The target is the glycine cleavage system H protein.

Target sequence: MKFTEEHEWLRAEDDVIVVGITEHATTQLGDIVFVELPEVGTTVVKDEEIVVIESVKAASDIMAPIDGEIVEVNTALTDNPGLANDDAIGDGWFFKIKPSDPSQMDGLMDEAAYNKLIS

Starting nanobody sequence: QVQLQESGGGLVQAGGSLRLSCAVSGSTKSIKITDWYRQAPGKQRELVASLTVLGRTNYADSVKGRFTITRDNAKNTVYLQMNSLKPEDTAVYYCHAVNQRGLLPTYEPDYWGQGTQVTVSS

The two are predicted to dock like this:
């Protein structure tokens, strides 16, 4: 599992990458009440704002962690945004991306590096 | 950079209505919240109404049911419709924008307009 400085986690699953936000991020955000997901088929560039999250405290973005194509989104979050809080690492995933350059994963943090960032 | 320009203030009789406009220009991609604040003479600036990028609204108790915040995305303009105005609504009204890029806040400066005077006579 890989991590970003923007508090995303990335898990490889065959030829796609599953992306969500960390438990640390959900704790800091508070209860998530709205999620706007990207359209499937959208081509994205690293650091492009692609998801809007609203919590009770604020509104913020998930940025694309790598270049690629959005191939799936978690529509359960549209109906139940709190799933992102309740199961951040599991069923609370946000989108799946097919990387245009898989080597971008090599520049990301492992869990030890991420835990040091948030300590 | 973001620039905010308020308009629509003026003198109105108690019970009347005004619509304030806030034209938003510049680098607006990461604006997440647009608010209206007001400041009466000798008082602290107070939040009146708030509108998130996804359309959630929040209002000060003193204006609930009388004021409505809306957005026209095509014009990049946020409005404050003020109905049933009272003398205590007399203040300078300020447009305010919160910029947020990324998931967790980094403390960046907020943006303020110059304000528009609203005067409600009895």
């Amino acid at each position: 599992m890989k991590f970003t400085e923007e508090h995303e986690w990335l898990r490889a699953e065959d030829d796609v990458i599953v992306v969500g936000i960390t438990e640390h991020a959900t704790t800091q955000l508070g209860d998530i009440v709205f999620v706007e997901l990207p359209e499937v088929g959208t081509t994205v560039v690293k650091d492009e704002e692609i998801v809007v999250i609203e919590s009770v405290k604020a509104a913020s973005d998930i940025m694309a962690p790598i270049d690629g194509e959005i191939v799936e989104v978690n529509t359960a979050l549209t109906d139940n945004p709190g799933l992102a809080n309740d199961d951040a690492i599991g069923d609370g995933w946000f989108f799946k991306i097919k990387p245009s350059d898989p080597s971008q994963m090599d520049g990301l943090m492992d869990e030890a590096a991420y835990n040091k960032l948030i300590s | 950079q973001v620039q905010l320009q308020e308009s629509g203030g003026g003198l109105v009789q108690a019970g009347g209505s005004l619509r304030l406009s806030c034209a938003v220009s510049g680098s607006t991609k990461s604006i997440k919240i647009t608010d209206w604040y007001r400041q009466a003479p000798g008082k602290q600036r107070e939040l009146v109404a708030s509108l998130t990028v996804l359309g959630r609204t929040n209002y000060a108790d003193s204006v609930k049911g009388r004021f409505t915040i809306t957005r026209d995305n095509a014009k990049n303009t946020v409005y404050l419709q003020m109905n049933s105005l009272k003398p205590e609504d007399t203040a300078v009204y300020y447009c305010h924008a919160v910029n947020q890029r990324g998931l967790l806040p980094t403390y960046e400066p907020d943006y303020w307009g110059q304000g528009t005077q609203v005067t409600v006579s009895s």

All structures and binding effects described here were predicted by computation, not measured in experiments.

The first mutant combined K32R, V53I and Q100H, and its predicted binding was much weaker than that of the starting nanobody. Originally, Lys32 in CDR1 formed a salt bridge with target Asp61 and lay against Ala59 and Ser60. Gln100 in CDR3 also met target Ser60, while Val53 in CDR2 only grazed the surface. The mutant could not be placed reliably, so a poor fit of the bulkier side chains was only a possible explanation. The starting design remained the current lead.

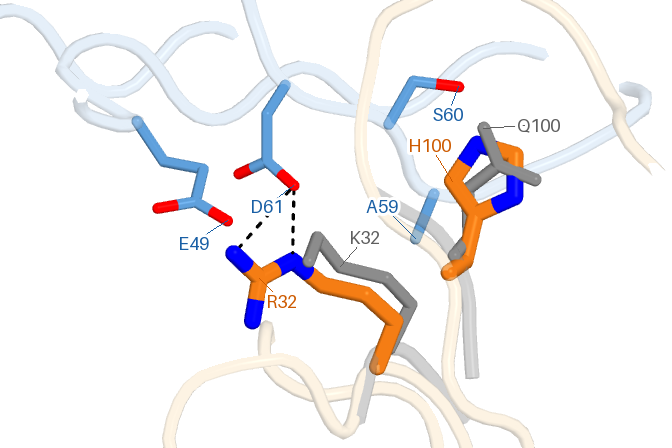
K32R and Q100H near target Glu49, Ala59, Ser60 and Asp61, with old side chains in gray, new ones in orange and target residues in blue. In every panel, a dashed line is a polar contact in that particular model; the text counts only contacts that most of the models share.

With T52I, R56N and Q100P, predicted affinity decreased. In CDR2, Thr52 had hydrogen-bonded to target Glu54, and Arg56 had formed a salt bridge with the same carboxylate while contacting Phe34 and the Ser55 backbone. No dependable structure emerged, but removing both a hydroxyl and a positive charge beside Glu54 was a plausible cost, as was constraining CDR3 with proline.

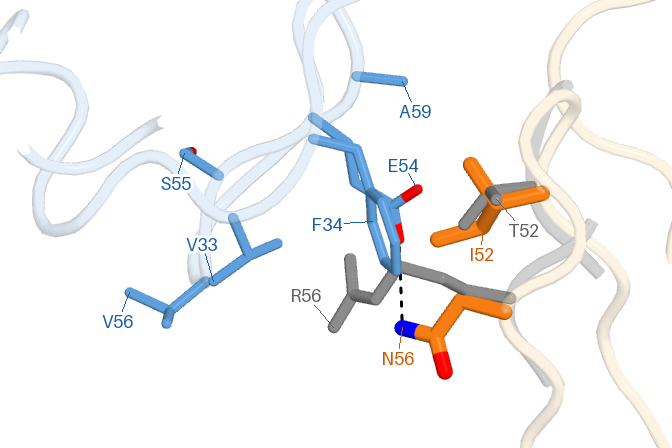
R56N and T52I, shown with target Phe34, Glu54 and Ser55.

The single edit L54I was predicted to be deleterious. Leu54 in CDR2 had rested against target Glu36, Val52 and Glu54, with its backbone hydrogen-bonded to that Glu54. Isoleucine is equally large but branches closer to the backbone, which may have disturbed this bond, although the mutant's binding geometry was uncertain.

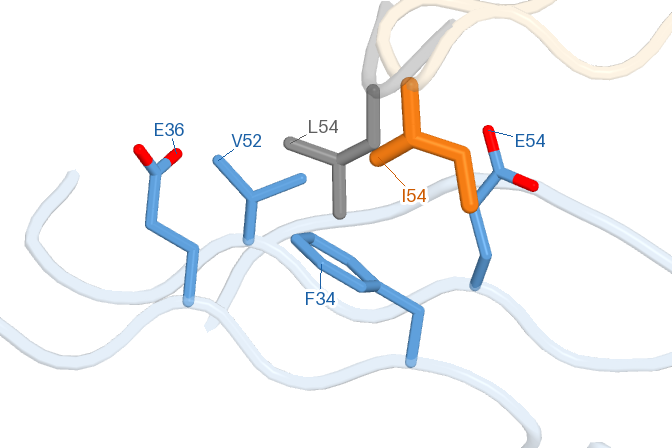
L54I beside target Phe34, Glu36, Val52 and Glu54.

Pairing S30T with L54V had a negative predicted effect. Ser30 in CDR1 had made a hydrogen bond to target Glu49. Threonine kept the hydroxyl but added a methyl group, while valine shortened residue 54 and branched it as isoleucine had. Without a trustworthy complex or separate tests, the two effects could not be told apart.

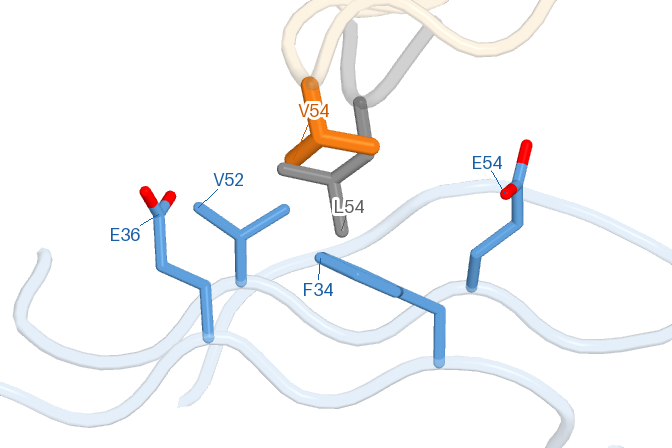
L54V with target Phe34, Glu36, Val52 and Glu54.

The L54Y mutant was predicted to bind much more weakly. Its contacts could not be established, but a large, rigid aromatic ring may have been hard to accommodate where leucine had met target Glu36, Val52 and Glu54.

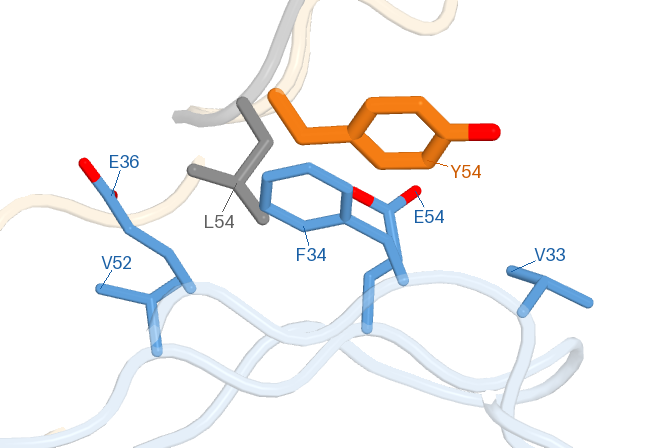
L54Y among target Val33, Phe34, Glu36, Val52 and Glu54.

Next came K32N, T52K and Q100I, and predicted affinity decreased sharply. Asparagine could not reproduce the salt bridge from binder Lys32 to target Asp61. A long lysine replaced the short threonine bonded to target Glu54, and isoleucine put a nonpolar group where glutamine had met target Ser60. Any of these could have contributed, and the modelled complex was too uncertain to say which.

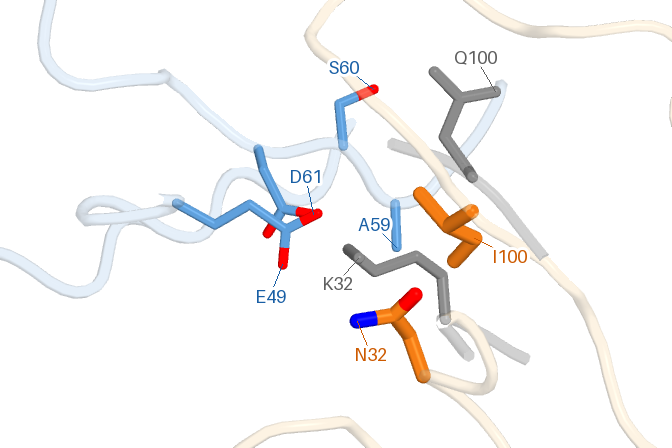
Q100I and K32N near target Glu49, Ala59, Ser60 and Asp61.

K29V together with L54I gave weaker predicted binding. Lys29 in CDR1 had only brushed target Glu49, and the new contacts were unresolved. Because L54I had been unfavorable alone, this mutant revealed little about position 29.

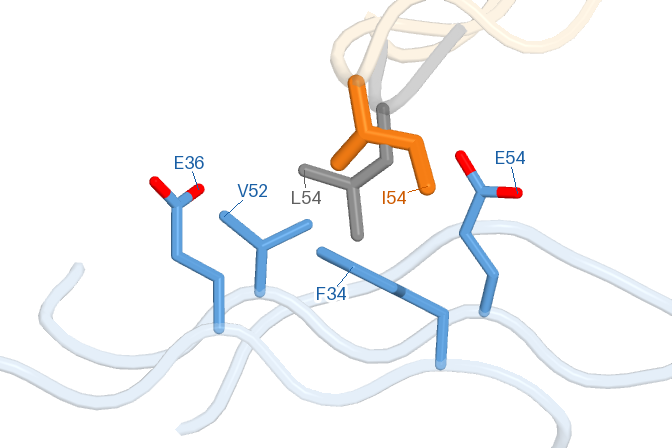
L54I and the nearby target residues Phe34, Glu36, Val52 and Glu54.

The combination of R56K and L104V was predicted to be strongly deleterious. Lysine kept the charge of Arg56 but lacked its broad guanidinium group, which can serve several partners, such as target Glu54 and the Ser55 backbone. In CDR3, valine had less reach than Leu104, which had touched target His7, Gln28 and Leu29. No reliable arrangement was found to show which change mattered.

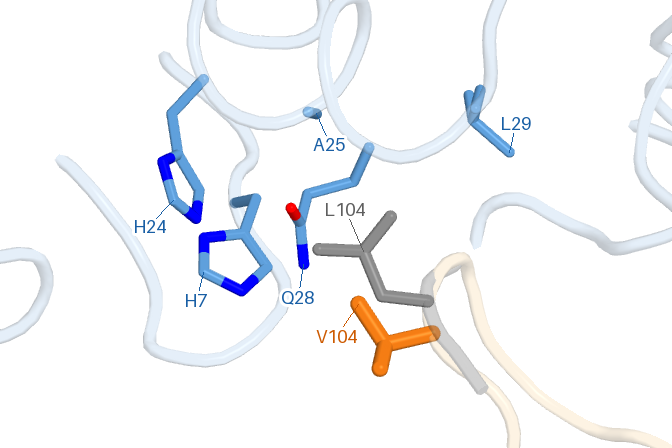
L104V with target His7, Gln28 and Leu29.

For R56E, G102R and L104I, predicted binding was far weaker. R56E reversed the charge facing target Glu54, probably turning attraction into repulsion. Gly102 in CDR3 had made a backbone-to-backbone hydrogen bond with target Asp61, a close approach that arginine might obstruct, and L104I reshaped a nearby contact. These remained inferences, since the mutant had no well-defined placement.

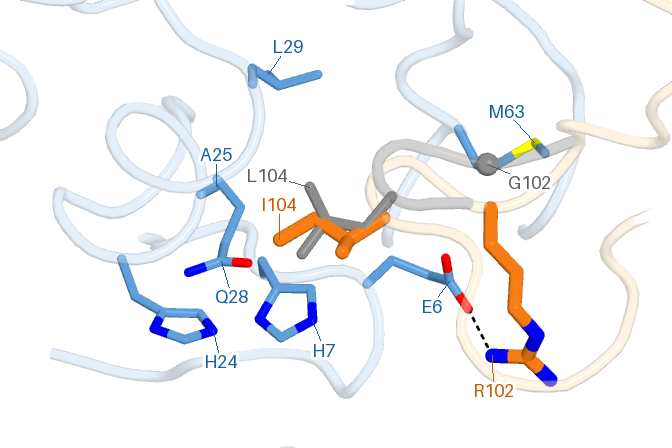
L104I and G102R alongside target Glu6, His7, Gln28, Leu29 and Met63.

L54P alone had a large negative predicted effect. Proline has no backbone NH to donate and restricts loop shape, so it probably disrupted the backbone hydrogen bond from binder Leu54 to target Glu54, though no credible complex was available to confirm this. The starting design was still the current lead.

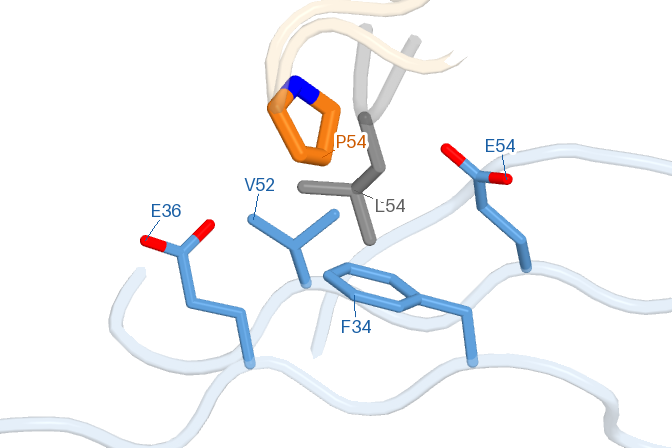
L54P next to target Phe34, Glu36, Val52 and Glu54.

With S30D and L54S, predicted affinity increased, and this mutant became the current lead. Binder Ser54 gave up leucine's contacts with target Glu36 and Val52, but kept the backbone bond to Glu54, added a side-chain hydrogen bond to it and touched Phe34. A small hydroxyl-bearing residue may suit this acidic spot better than a hydrophobic one.

Binder Asp30 lost serine's hydrogen bond and sat near the like charges of target Glu49 and Asp61, which did not explain a gain. Elsewhere, binder Ile33 reached target Ala58, and the backbone of binder Leu103 bonded to target Glu6. Neither edit was tested alone, and both were carried forward.

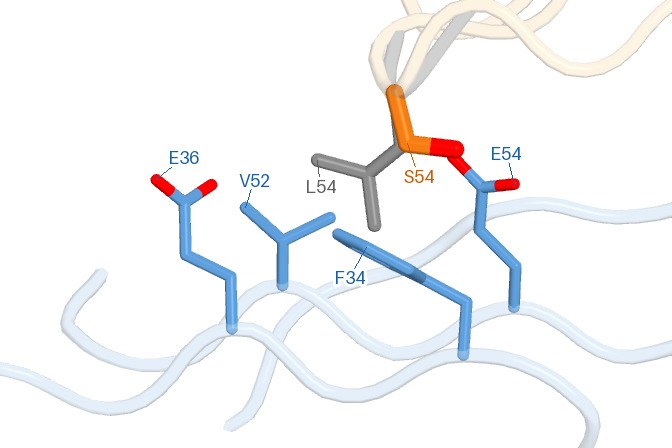
L54S, shown with target Phe34, Glu36, Val52 and Glu54.

Adding L104E was predicted to be beneficial, and the edit joined the current lead. Where leucine had lain against target His7, Gln28 and Leu29, Glu104 contacted Glu6 and His7, hydrogen-bonding to His7 through its side chain and to Glu6 through its backbone. The binder also adjusted elsewhere: Gly102 exchanged its bond to target Asp61 for one to Ser60, Lys32 settled against target Asp61, Ile33 moved from target Ala58 to Ala59, and Arg56 lost its bond to target Ser55. The new polar contacts seemed to outweigh the lost packing.

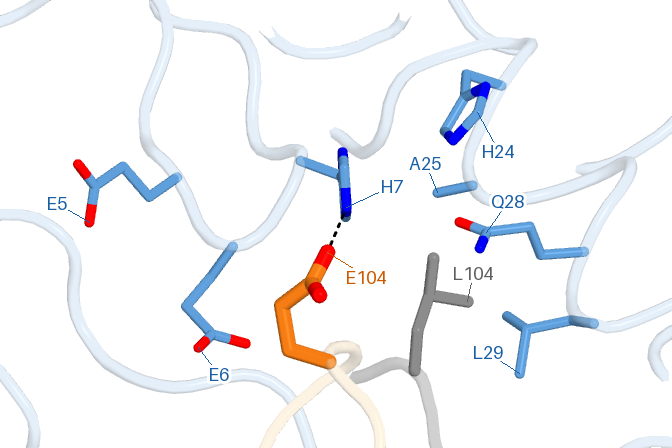
L104E near target Glu6, His7, Gln28 and Leu29.

A mutant carrying K29S, N99E and E108R was predicted to bind more weakly than the current lead and was dropped. Binder residue 29 only skimmed target Glu49 before and after, and CDR3 positions 99 and 108 had no persistent contact with the target. Binder Leu103 traded target His7 for Ile62, and Glu104 lost its packing against target Glu6. Removing a positive charge near Glu49 may have hurt, but the contacts gave no clear explanation.

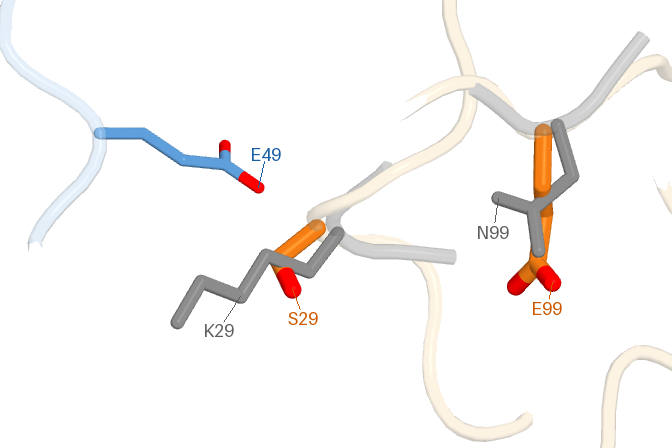
K29S and N99E, with target Glu49.

When N99E was paired with Y107S, predicted binding was stronger, and both edits entered the current lead. Neither CDR3 position engaged the target consistently, before or after. Binder Leu103 again moved from target His7 to Ile62, while Glu104 stopped packing against target Glu6 and His7. Such similar shifts could not account for the opposite outcome, although an indirect effect on loop shape was possible.

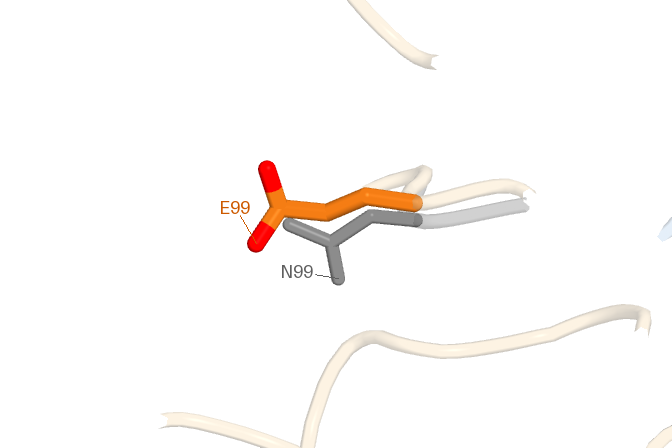
N99E, with no target residue close enough to be drawn.

The CDR3 edits P105L, E108R and P109N had a positive predicted effect and were all kept. Pro105 had scarcely reached target Gln28, whereas Leu105 nestled against Gln28 and Leu29, the patch once covered by binder Leu104. Residues 108 and 109 made no lasting target contact, and binder Lys32 lost a salt bridge to target Glu49. The added packing was a plausible reason for the gain, but replacing two prolines or adding positive charge near an acidic target could also have helped.

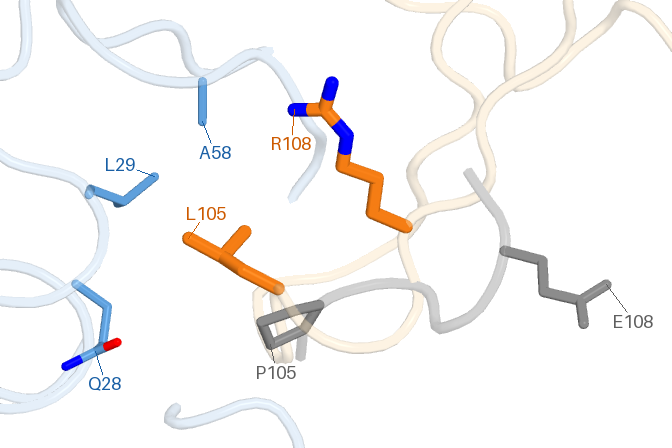
P105L and E108R with target Gln28, Leu29 and Ala58.

With L103R, predicted affinity decreased greatly, and the current lead was retained. Leu103 in CDR3 had sat among the hydrophobic side chains of target Ile21, Leu29 and Ile62. Arginine gained hydrogen bonds to the backbones of target Glu6 and Asp61 but kept only Leu29 of those three partners. Binder Arg101, Gly102 and Leu105 also lost contacts with target Glu49, Ser60 and Gln28, respectively. The extra bonds apparently could not compensate for placing a charge at a nonpolar site.

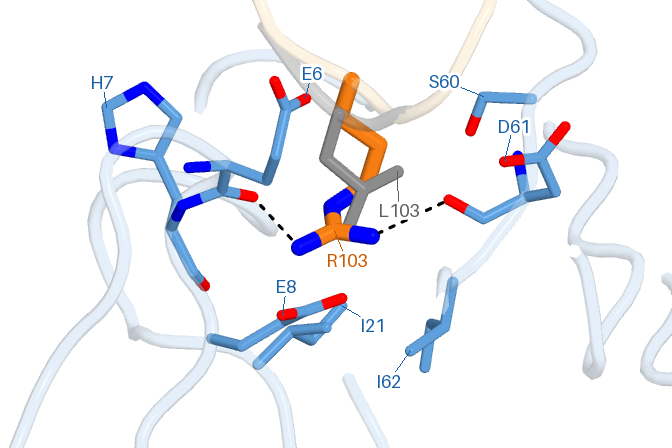
L103R among target Glu6, Ile21, Ser60, Asp61 and Ile62.

The best design overall carried S30D, L54S, N99E, L104E, P105L, Y107S, E108R and P109N. Its predicted binding was much stronger than that of the starting nanobody, and its interface was modelled with confidence.

Final sequence: QVQLQESGGGLVQAGGSLRLSCAVSGSTKDIKITDWYRQAPGKQRELVASLTVSGRTNYADSVKGRFTITRDNAKNTVYLQMNSLKPEDTAVYYCHAVEQRGLELTSRNDYWGQGTQVTVSS

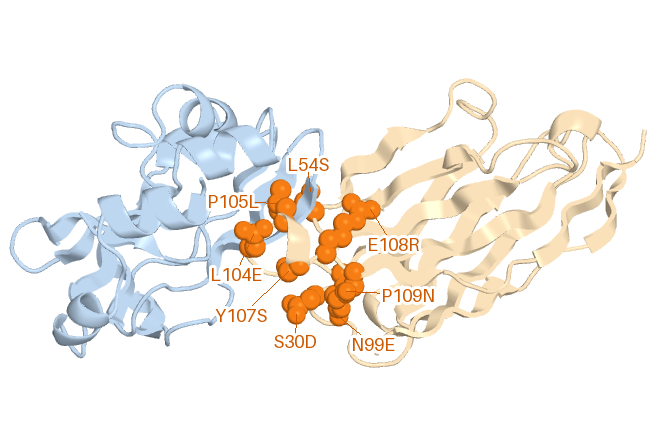
The whole final complex, with the target in pale blue, the binder in pale orange and side chains that differ from the start as orange spheres.

Against this target, the predictions favored a hydrophobic CDR3 anchor surrounded by polar contacts. Binder Leu103 covered target Ile21, Leu29 and Ile62, and Leu105 extended the packing to Gln28. Between them, position 104 did better with a glutamate bonded to target His7 than with leucine. In CDR2, the favored arrangement surrounded target Glu54 with hydrogen-bond donors: the small hydroxyl residues Thr52 and Ser54, and the charged Arg56. Binder Lys29 and Arg101 paired with target Glu49, and Lys32 with target Asp61, while Gln100 and the Gly102 backbone met the target strand around Ser60. Most of these polar positions were only edited in combination, and Arg101 not at all, so their individual weights remained uncertain.

The clearest things to avoid were arginine at binder position 103 and isoleucine, tyrosine or proline at position 54. Every mutant that replaced Lys29, Lys32, Thr52, Arg56, Gln100 or Gly102 also had weaker predicted binding, always alongside other edits, so the predictions tentatively favored keeping those residues.